Q: The target is ATP phosphoribosyltransferase from the Fusarium fujikuroi species complex. Everything said here about structure and binding is computed, not measured.
Target sequence: MASLRRFSLVFYVPPASASACKTAIFKAGAGRYPGPGGYTECAWQTSGIGQFRPGDAANPAIGKVGELEETPEVRVETLIVGEETVRKAVAALKEAHPYEECPYQVYRVEDF
Starting nanobody, the first parent sequence, numbered straight along the chain: QVQLQESGGGLVQAGGSLRLSCAASGTKKTAYDWGWYRQAPGKEREFVATITFIGRTNYADSVKGRFTISRDNAKNTVYLQMNSLKPEDTAVYYCAVITPAFHTGRPPRVYWGQGTQVTVSS

Folding the sequences together gives this model.
Amino acid sequence: MASLRRFSLVFYVPPASASACKTAIFKAGAGRYPGPGGYTECAWQTSGIGQFRPGDAANPAIGKVGELEETPEVRVETLIVGEETVRKAVAALKEAHPYEECPYQVYRVEDF
Amino acid sequence: QVQLQESGGGLVQAGGSLRLSCAASGTKKTAYDWGWYRQAPGKEREFVATITFIGRTNYADSVKGRFTISRDNAKNTVYLQMNSLKPEDTAVYYCAVITPAFHTGRPPRVYWGQGTQVTVSS
């Protein structure tokens, strides 16, 4: 345990797809704590509203350029132990996620 | 990588109809929007129609009531039904796929097809 780094994986997803994405990353090892009696399928999520203002793109169909867009989404956070497990979890997330450009970040968790 | 291929263009008499198709490959994803655009010689590419992945449509004023966009997610394909064609509709027609990218720090990606020629004769 002390030899493995911990990471926080955060991603954003349309609400209808949140369960499938969580299932995929849990199978890949996300949210699994080492040791006897360790928790599995650990995550936190919140429902919220994502927002953006479309730029001067070649395609105004994403939304009207200059008008604020708001969309329901779920933000999911889960702890991952081990760098190799993070790589597997991110690959599983990209496969399950409905978007071609998967919106996620990985943060390294420090030990204090 | 998303790749797009248009089909269904050709020569048609004014008042006639054509149906364009555009198939996406190189992806299993379908959570994106489709668009049709056109470009006549010497003019800028212009918007024709869009359909979001939830099915919401929008049309350029010049084609409203004559053109209909639709999608078939199982075939990863978009269609443009063009009725009551006019010589002014003559152009190369391009399909596009627009993928959302917010939260990524990147702009939305737009993938373009190679185009299909539509020629409307008097």
Round one is Thr52→Lys, in CDR2. Does this variant lose affinity for the target?

A: No, it is predicted to gain affinity, so Lys52 joins the parent sequence. Thr52 has no steady contact with the target, whereas Lys52 forms a salt bridge with the target's Glu69. Opposite charges meeting where nothing was touching is the likely reason. The binder's Thr99 gives up its packing against target Glu100 in exchange.

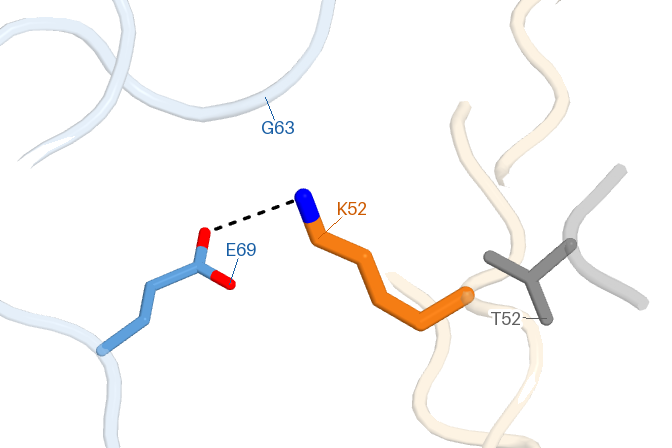
Thr52→Lys, with the old side chain in gray, the new one in orange and target residues Gly63 and Glu69 in blue. In every panel, a dashed line is a polar contact in that particular model; some don't hold up in repeat predictions, and the text doesn't count them.

Q: With Lys52 in place, the next change is His103→Ser in CDR3. Does it favour binding or disfavour it?

A: It disfavours it, by prediction, and the parent sequence stays. His103 packs against the target's Tyr12, Glu73 and Pro103, hydrogen-bonds to Glu73, and makes a backbone hydrogen bond to Gln105. Ser103 only grazes Tyr12, Gly50, Gln51 and Glu73, and the whole binder shifts its pose. A side chain this small probably cannot replace what the imidazole ring does.

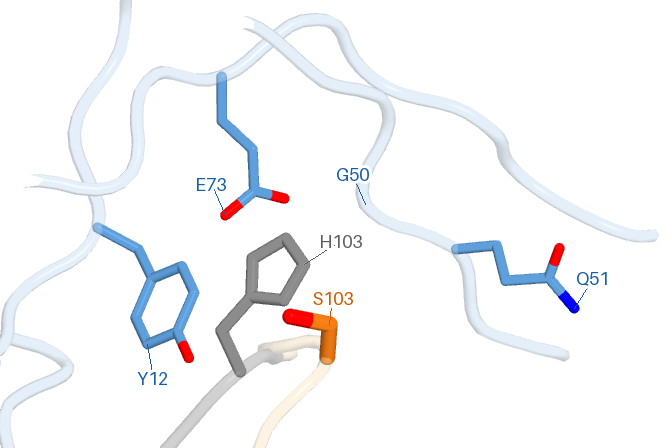
His103→Ser, the old binder laid onto the new pose, with target residues Tyr12, Gly50, Gln51 and Glu73.

Q: Next door is Phe102→Ile, also in CDR3. I'd like to know whether it tends to improve or spoil binding.

A: It tends to improve it, and the predicted gain is large; Ile102 enters the parent sequence. Phe102 packs on the target's Phe52 and Thr71. Ile102 keeps Phe52, drops Thr71 and adds Gly50 and Gln51. A smaller, still greasy side chain seems to suit this patch better. Around it, the binder's Thr99 packs on target Glu100 again, Thr104 reaches Glu101, and Tyr111 hydrogen-bonds to Glu100, while Thr27 loses its own hydrogen bond there.

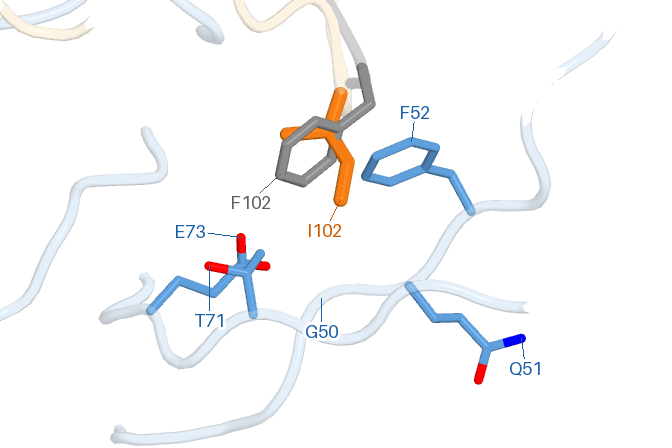
Phe102→Ile, with target residues Gly50, Gln51, Phe52, Thr71 and Glu73.

Q: From that parent, take Thr99→Asn in CDR3. Does the variant lose affinity?

A: Yes, some affinity is predicted to be lost, and the parent sequence stands. Thr99 packs on target Glu100. Asn99 packs on Glu101 instead, and its side chain hydrogen-bonds to the backbone of Glu100 and Glu101. That looks like a local gain, but the binder's Tyr111 loses its hydrogen bond and packing at Glu100, and Thr104 leaves Glu101. The new bonds probably don't repay those losses.

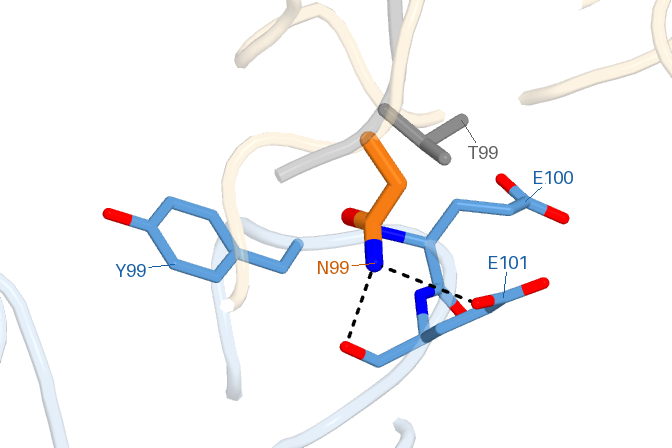
Thr99→Asn, with target residues Tyr99, Glu100 and Glu101.

Q: Now CDR1, with Ala31→Leu. Does it favour binding or disfavour it?

A: It is expected to disfavour it, so Ala31 remains. Both side chains pack on the target's Pro98 and Tyr99, so the difference lies nearby. The binder's Tyr32 and Tyr111 lose hydrogen bonds to Glu100, and Phe53 leaves Pro14. Thr27 and Lys28 gain polar contacts with Glu100 and Glu95, apparently not enough to compensate. The extra bulk may be crowding the neighbouring residues.

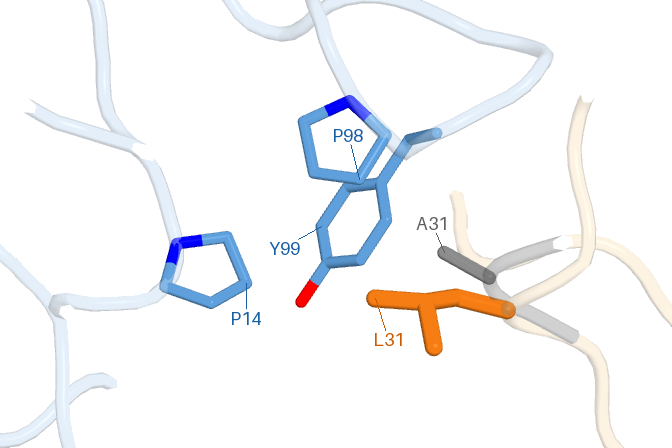
Ala31→Leu, with target residues Pro14, Pro98 and Tyr99.

Q: Back to position 99 with Thr99→Ser. Does this tend to improve or spoil binding?

A: It seems to do neither: predicted binding is about the same, and the parent sequence keeps Thr99. Ser99 still packs on target Glu100 and adds a hydrogen bond to it. The two residues are both small and carry a hydroxyl, which may be why they are interchangeable here. The contacts don't show why the added bond brings no gain.

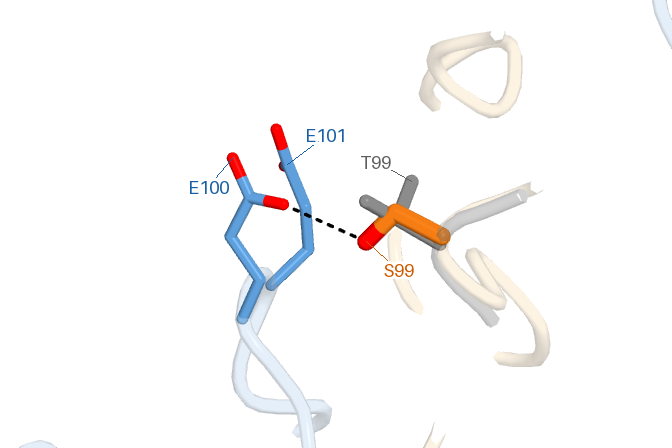
Thr99→Ser, with target residues Glu100 and Glu101.

Q: The following round joins two CDR3 changes, His103→Phe + Arg109→Tyr. Does the double variant lose affinity?

A: Yes, a large loss is predicted, and neither change is kept. Phe103 touches only the target's Tyr12, without His103's hydrogen bonds to Glu73 and Gln105 or its packing on Glu73 and Pro103. Arg109 has a salt bridge with target Glu101; Tyr109 merely packs there. Both changes remove polar or charged pairing with an acidic target, a plausible cause, but the round cannot divide the blame.

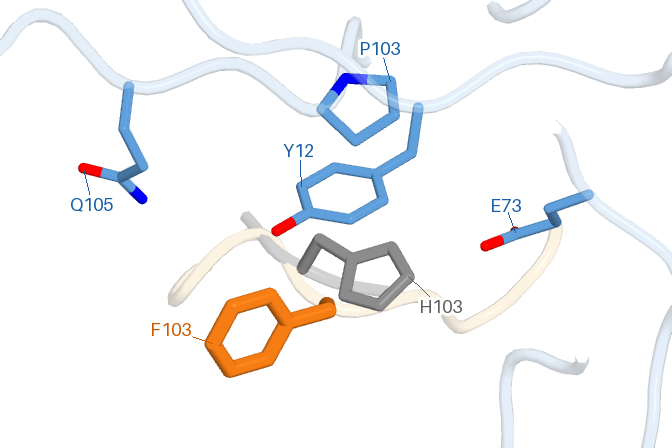
His103→Phe, from the paired change, with target residues Tyr12, Glu73, Pro103 and Gln105.

Q: His103→Tyr offers a ring and a polar group together. Does it favour binding or disfavour it?

A: It disfavours it strongly, according to the predictions, and His103 stays. Tyr103 keeps much: packing on the target's Tyr12 and Pro103 and hydrogen bonds to Glu73 and, through its backbone, Gln105. But the binder's Ile102 loses Gly50 and Gln51, and Thr104 loses Glu101. The larger side chain may push its neighbours out of place. A new salt bridge from Arg56 to Glu69 does not rescue it.

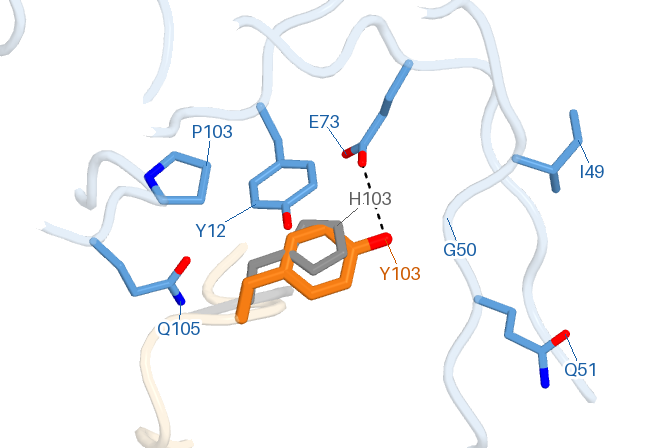
His103→Tyr, with target residues Tyr12, Ile49, Gly50, Gln51, Glu73, Pro103 and Gln105.

Q: Another pair comes next, Tyr32→Arg in CDR1 + Arg109→Phe in CDR3. Does it tend to improve or spoil binding?

A: It tends to spoil it, with a large predicted loss, and the parent sequence is unchanged. Tyr32 hydrogen-bonds to the target's Glu100, while Arg32 packs on Tyr99 instead. Phe109 has no steady contact where Arg109 paired with Glu101. The pose shifts, and the binder's Ala31 and Thr99 lose their packing. Losing the positive charge at 109 probably matters, though the two changes can't be separated.

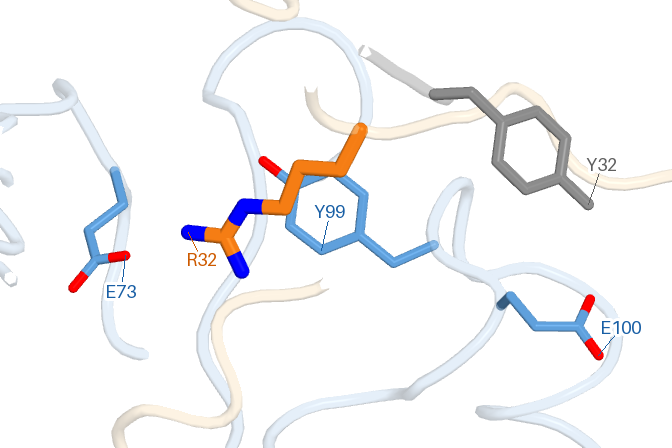
Tyr32→Arg, from the paired change, with target residues Glu73, Tyr99 and Glu100.

Q: Then Thr104→Ile in CDR3. Does that variant lose affinity?

A: Yes, it is predicted to bind less well, and Thr104 is retained. Thr104 and Ile104 pack on the same target residues, Glu101 and Pro103. The losses are elsewhere: the binder's His103 no longer makes its backbone hydrogen bond to Gln105, and Tyr111 lets go of Glu100. Swapping a hydroxyl for more greasy bulk beside an acidic residue may be what unsettles this stretch.

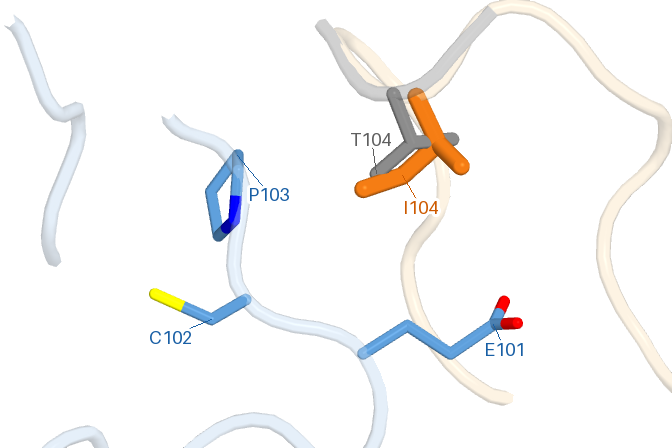
Thr104→Ile, with target residues Glu101, Cys102 and Pro103.

Q: Pro100→Asp puts a negative charge in CDR3. Does it favour binding or disfavour it?

A: It disfavours it, and the computed drop is large, so Pro100 stays for now. Pro100 and Asp100 both pack on the target's Tyr99. However, the binder's Tyr32 and Tyr111 lose hydrogen bonds to Glu100, and Thr104 loses Glu101. An acidic side chain near those glutamates is likely to be repelled.

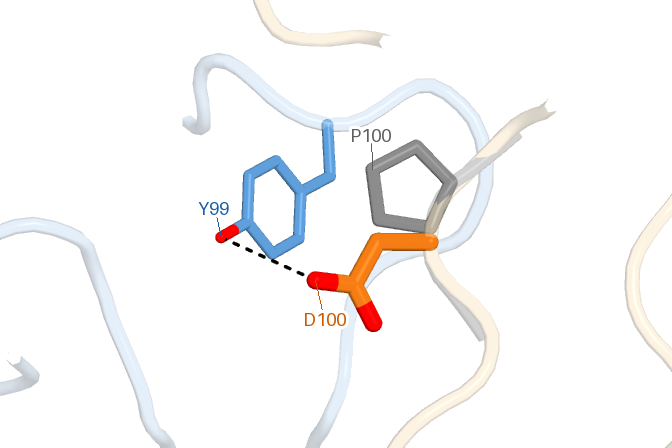
Pro100→Asp, with target residue Tyr99.

Q: Arg106→Lys keeps the charge, again in CDR3. Does it tend to improve or spoil binding?

A: It seems to do neither; predicted binding barely moves, and Arg106 remains. Arg106 only brushes the target's Glu101, whereas Lys106 packs on it and forms a salt bridge. Glu101 is already paired with the binder's Arg109, so a second positive partner may add little.

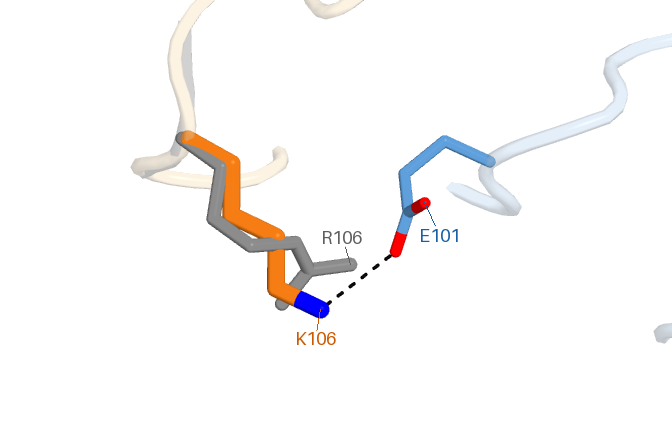
Arg106→Lys, with target residue Glu101.

Q: Ile98→Val trims a side chain at the start of CDR3. Does the variant lose affinity?

A: No, affinity is predicted to be roughly preserved, though without a gain, so Ile98 is kept. Ile98 packs on the target's Ala61 and Ile62; Val98 holds on to Ile62 alone. Both are greasy and similar in size, which probably explains the tolerance.

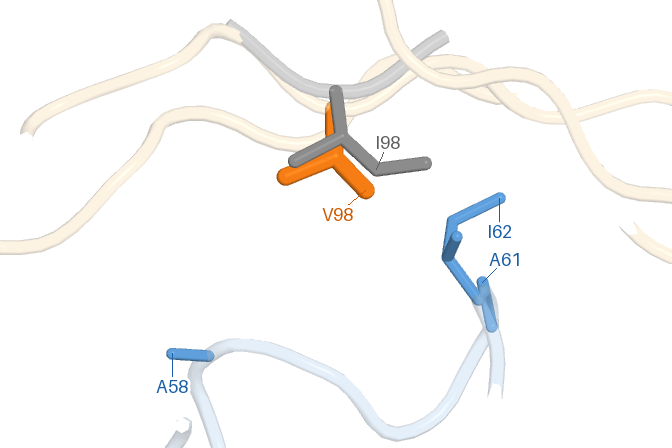
Ile98→Val, with target residues Ala58, Ala61 and Ile62.

Q: In CDR1, Lys29→Trp trades charge for a large aromatic ring. Does it favour binding or disfavour it?

A: It disfavours it, with a large predicted loss, and Lys29 stays. The Lys29 side chain hydrogen-bonds to the backbone of the target's Lys94, Glu95 and His97 and packs on Tyr99 and Glu100. Trp29 makes no steady contact at all, and the binder's Tyr32 loses its hydrogen bond to Glu100. Trp has no positive charge to offer this glutamate-rich stretch, a likely part of the problem.

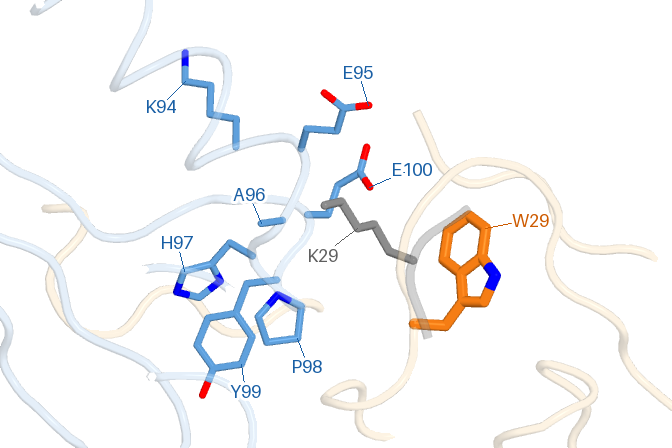
Lys29→Trp, with target residues Lys94, Glu95, Ala96, His97, Pro98, Tyr99 and Glu100.

Q: Two CDR3 prolines change together in Pro100→Ile + Pro108→Ser. Does the pair tend to improve or spoil binding?

A: It tends to improve it, by prediction, and both changes enter the parent sequence. Ile100 packs on the target's Tyr99 just as Pro100 does. Pro108 grazes Ile62, and Ser108 grazes Ala57 instead. The binder's Thr99 now also packs on Glu101, and Tyr37 on Ala58, although Asp33 sits close to Glu69, a like charge. The contacts don't show which change helps, or whether both do.

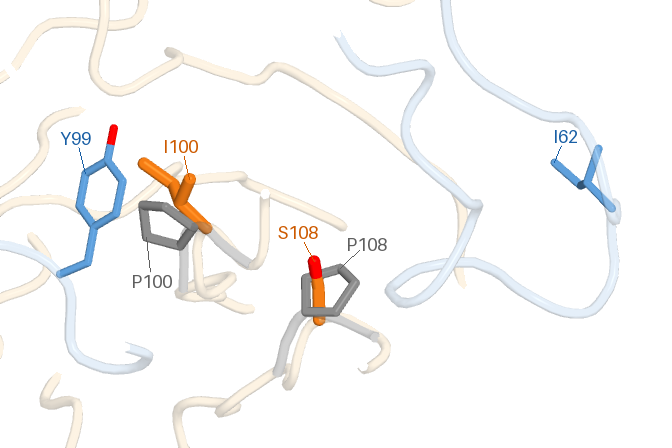
Pro100→Ile + Pro108→Ser, with target residues Ile62 and Tyr99.

Q: On that new parent, try Phe53→Tyr in CDR2 + His103→Gln in CDR3. Does this variant lose affinity?

A: Yes, a loss is predicted, and the parent sequence holds. Tyr53 packs on the target's Pro14 and Tyr99 exactly as Phe53 does. Gln103 keeps Tyr12 and Glu73, including the hydrogen bond to Glu73, but loses Pro103 and the backbone bond to Gln105. Gln lacks the aromatic ring, which may account for some of this, yet the pair was never split.

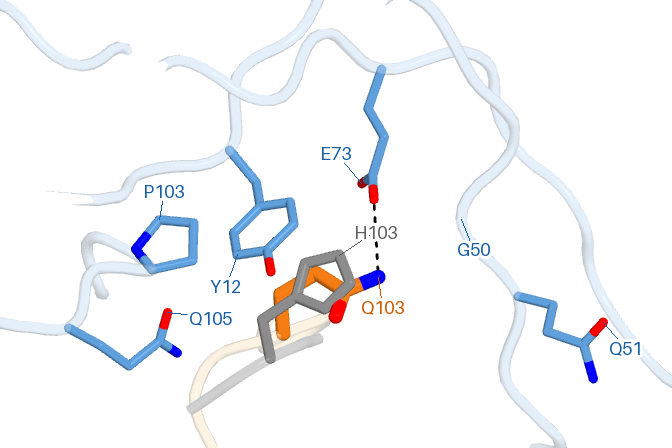
His103→Gln, from the paired change, with target residues Tyr12, Gly50, Gln51, Glu73, Pro103 and Gln105.

Q: Next is Ala31→Pro in CDR1 + Arg56→Tyr in CDR2. Does it favour binding or disfavour it?

A: It disfavours it, with a large predicted drop, and neither change is kept. Pro31 packs on the target's Tyr99 but not on Pro98. Arg56 barely reaches Leu68 and Glu69, and Tyr56 reaches nothing steadily. The pose shifts, the binder's Lys29 loses part of its grip on Glu95 and Glu100, and Tyr32 loses its hydrogen bond to Glu100. Proline's rigidity may disturb CDR1, but the share of each change is unknown.

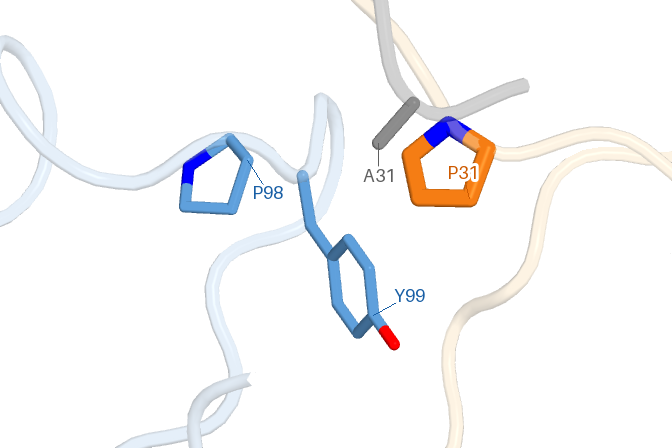
Ala31→Pro, from the paired change, with target residues Pro98 and Tyr99.

Q: And Arg109→Lys, in CDR3: does it tend to improve or spoil binding?

A: It seems to do neither; the prediction is about level, and Arg109 stays. Arg109 forms salt bridges with the target's Glu100 and Glu101, while Lys109 keeps only the one with Glu101. Retaining the positive charge is probably what matters most.

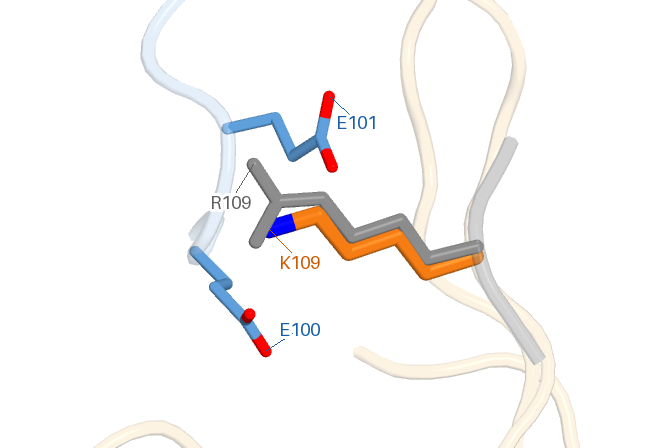
Arg109→Lys, with target residues Glu100 and Glu101.

Q: Which sequence stands at the end, and how does it compare with the start?

A: The best design is the parent sequence carrying Thr52→Lys, Phe102→Ile, Pro100→Ile and Pro108→Ser. It is predicted to bind far better than the starting nanobody.
Final design: QVQLQESGGGLVQAGGSLRLSCAASGTKKTAYDWGWYRQAPGKEREFVATIKFIGRTNYADSVKGRFTISRDNAKNTVYLQMNSLKPEDTAVYYCAVITIAIHTGRPSRVYWGQGTQVTVSS

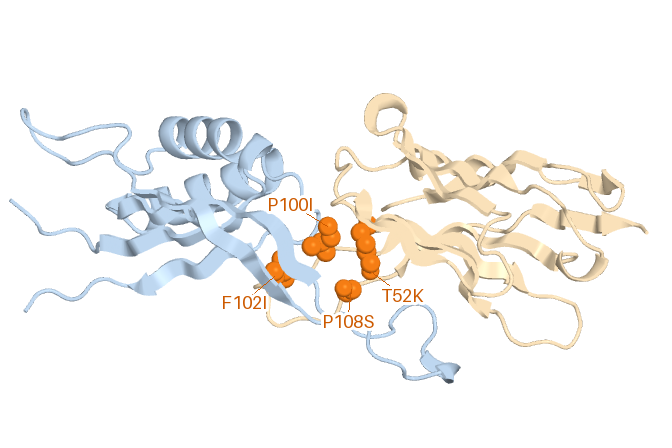
The whole final complex, with the target in pale blue, the binder in pale orange and the side chains that differ from the start as orange spheres.

Q: What, then, does this target want from a binder?

A: The predictions favour positive charge facing its glutamates. Lys52 pairs with Glu69, and at 109 Arg and Lys do about equally well, while Tyr and Phe appear only in pairs that fare much worse. Lys29 should stay, since Trp there loses every steady contact.

In CDR3, position 102 favours compact, greasy Ile over Phe, against Gly50, Gln51 and Phe52. Position 103 favours His: Ser and Tyr each do worse alone, and Phe and Gln do worse in pairs. Position 104 prefers Thr to Ile. Position 99 accepts Thr or Ser but not Asn, and 98 accepts Ile or Val. At 100, facing Tyr99, avoid Asp; Ile looks good, though it was only tried alongside Ser108.

In CDR1, keep Ala31 small, as Leu is predicted to weaken binding and Pro does badly in a pair. Tyr32's hydrogen bond to Glu100 also looks worth protecting, since it is missing from several of the weaker variants. Above all, avoid adding negative charge near these glutamates, and don't judge a change by its own contacts alone: several that kept or gained contacts still disturbed their neighbours.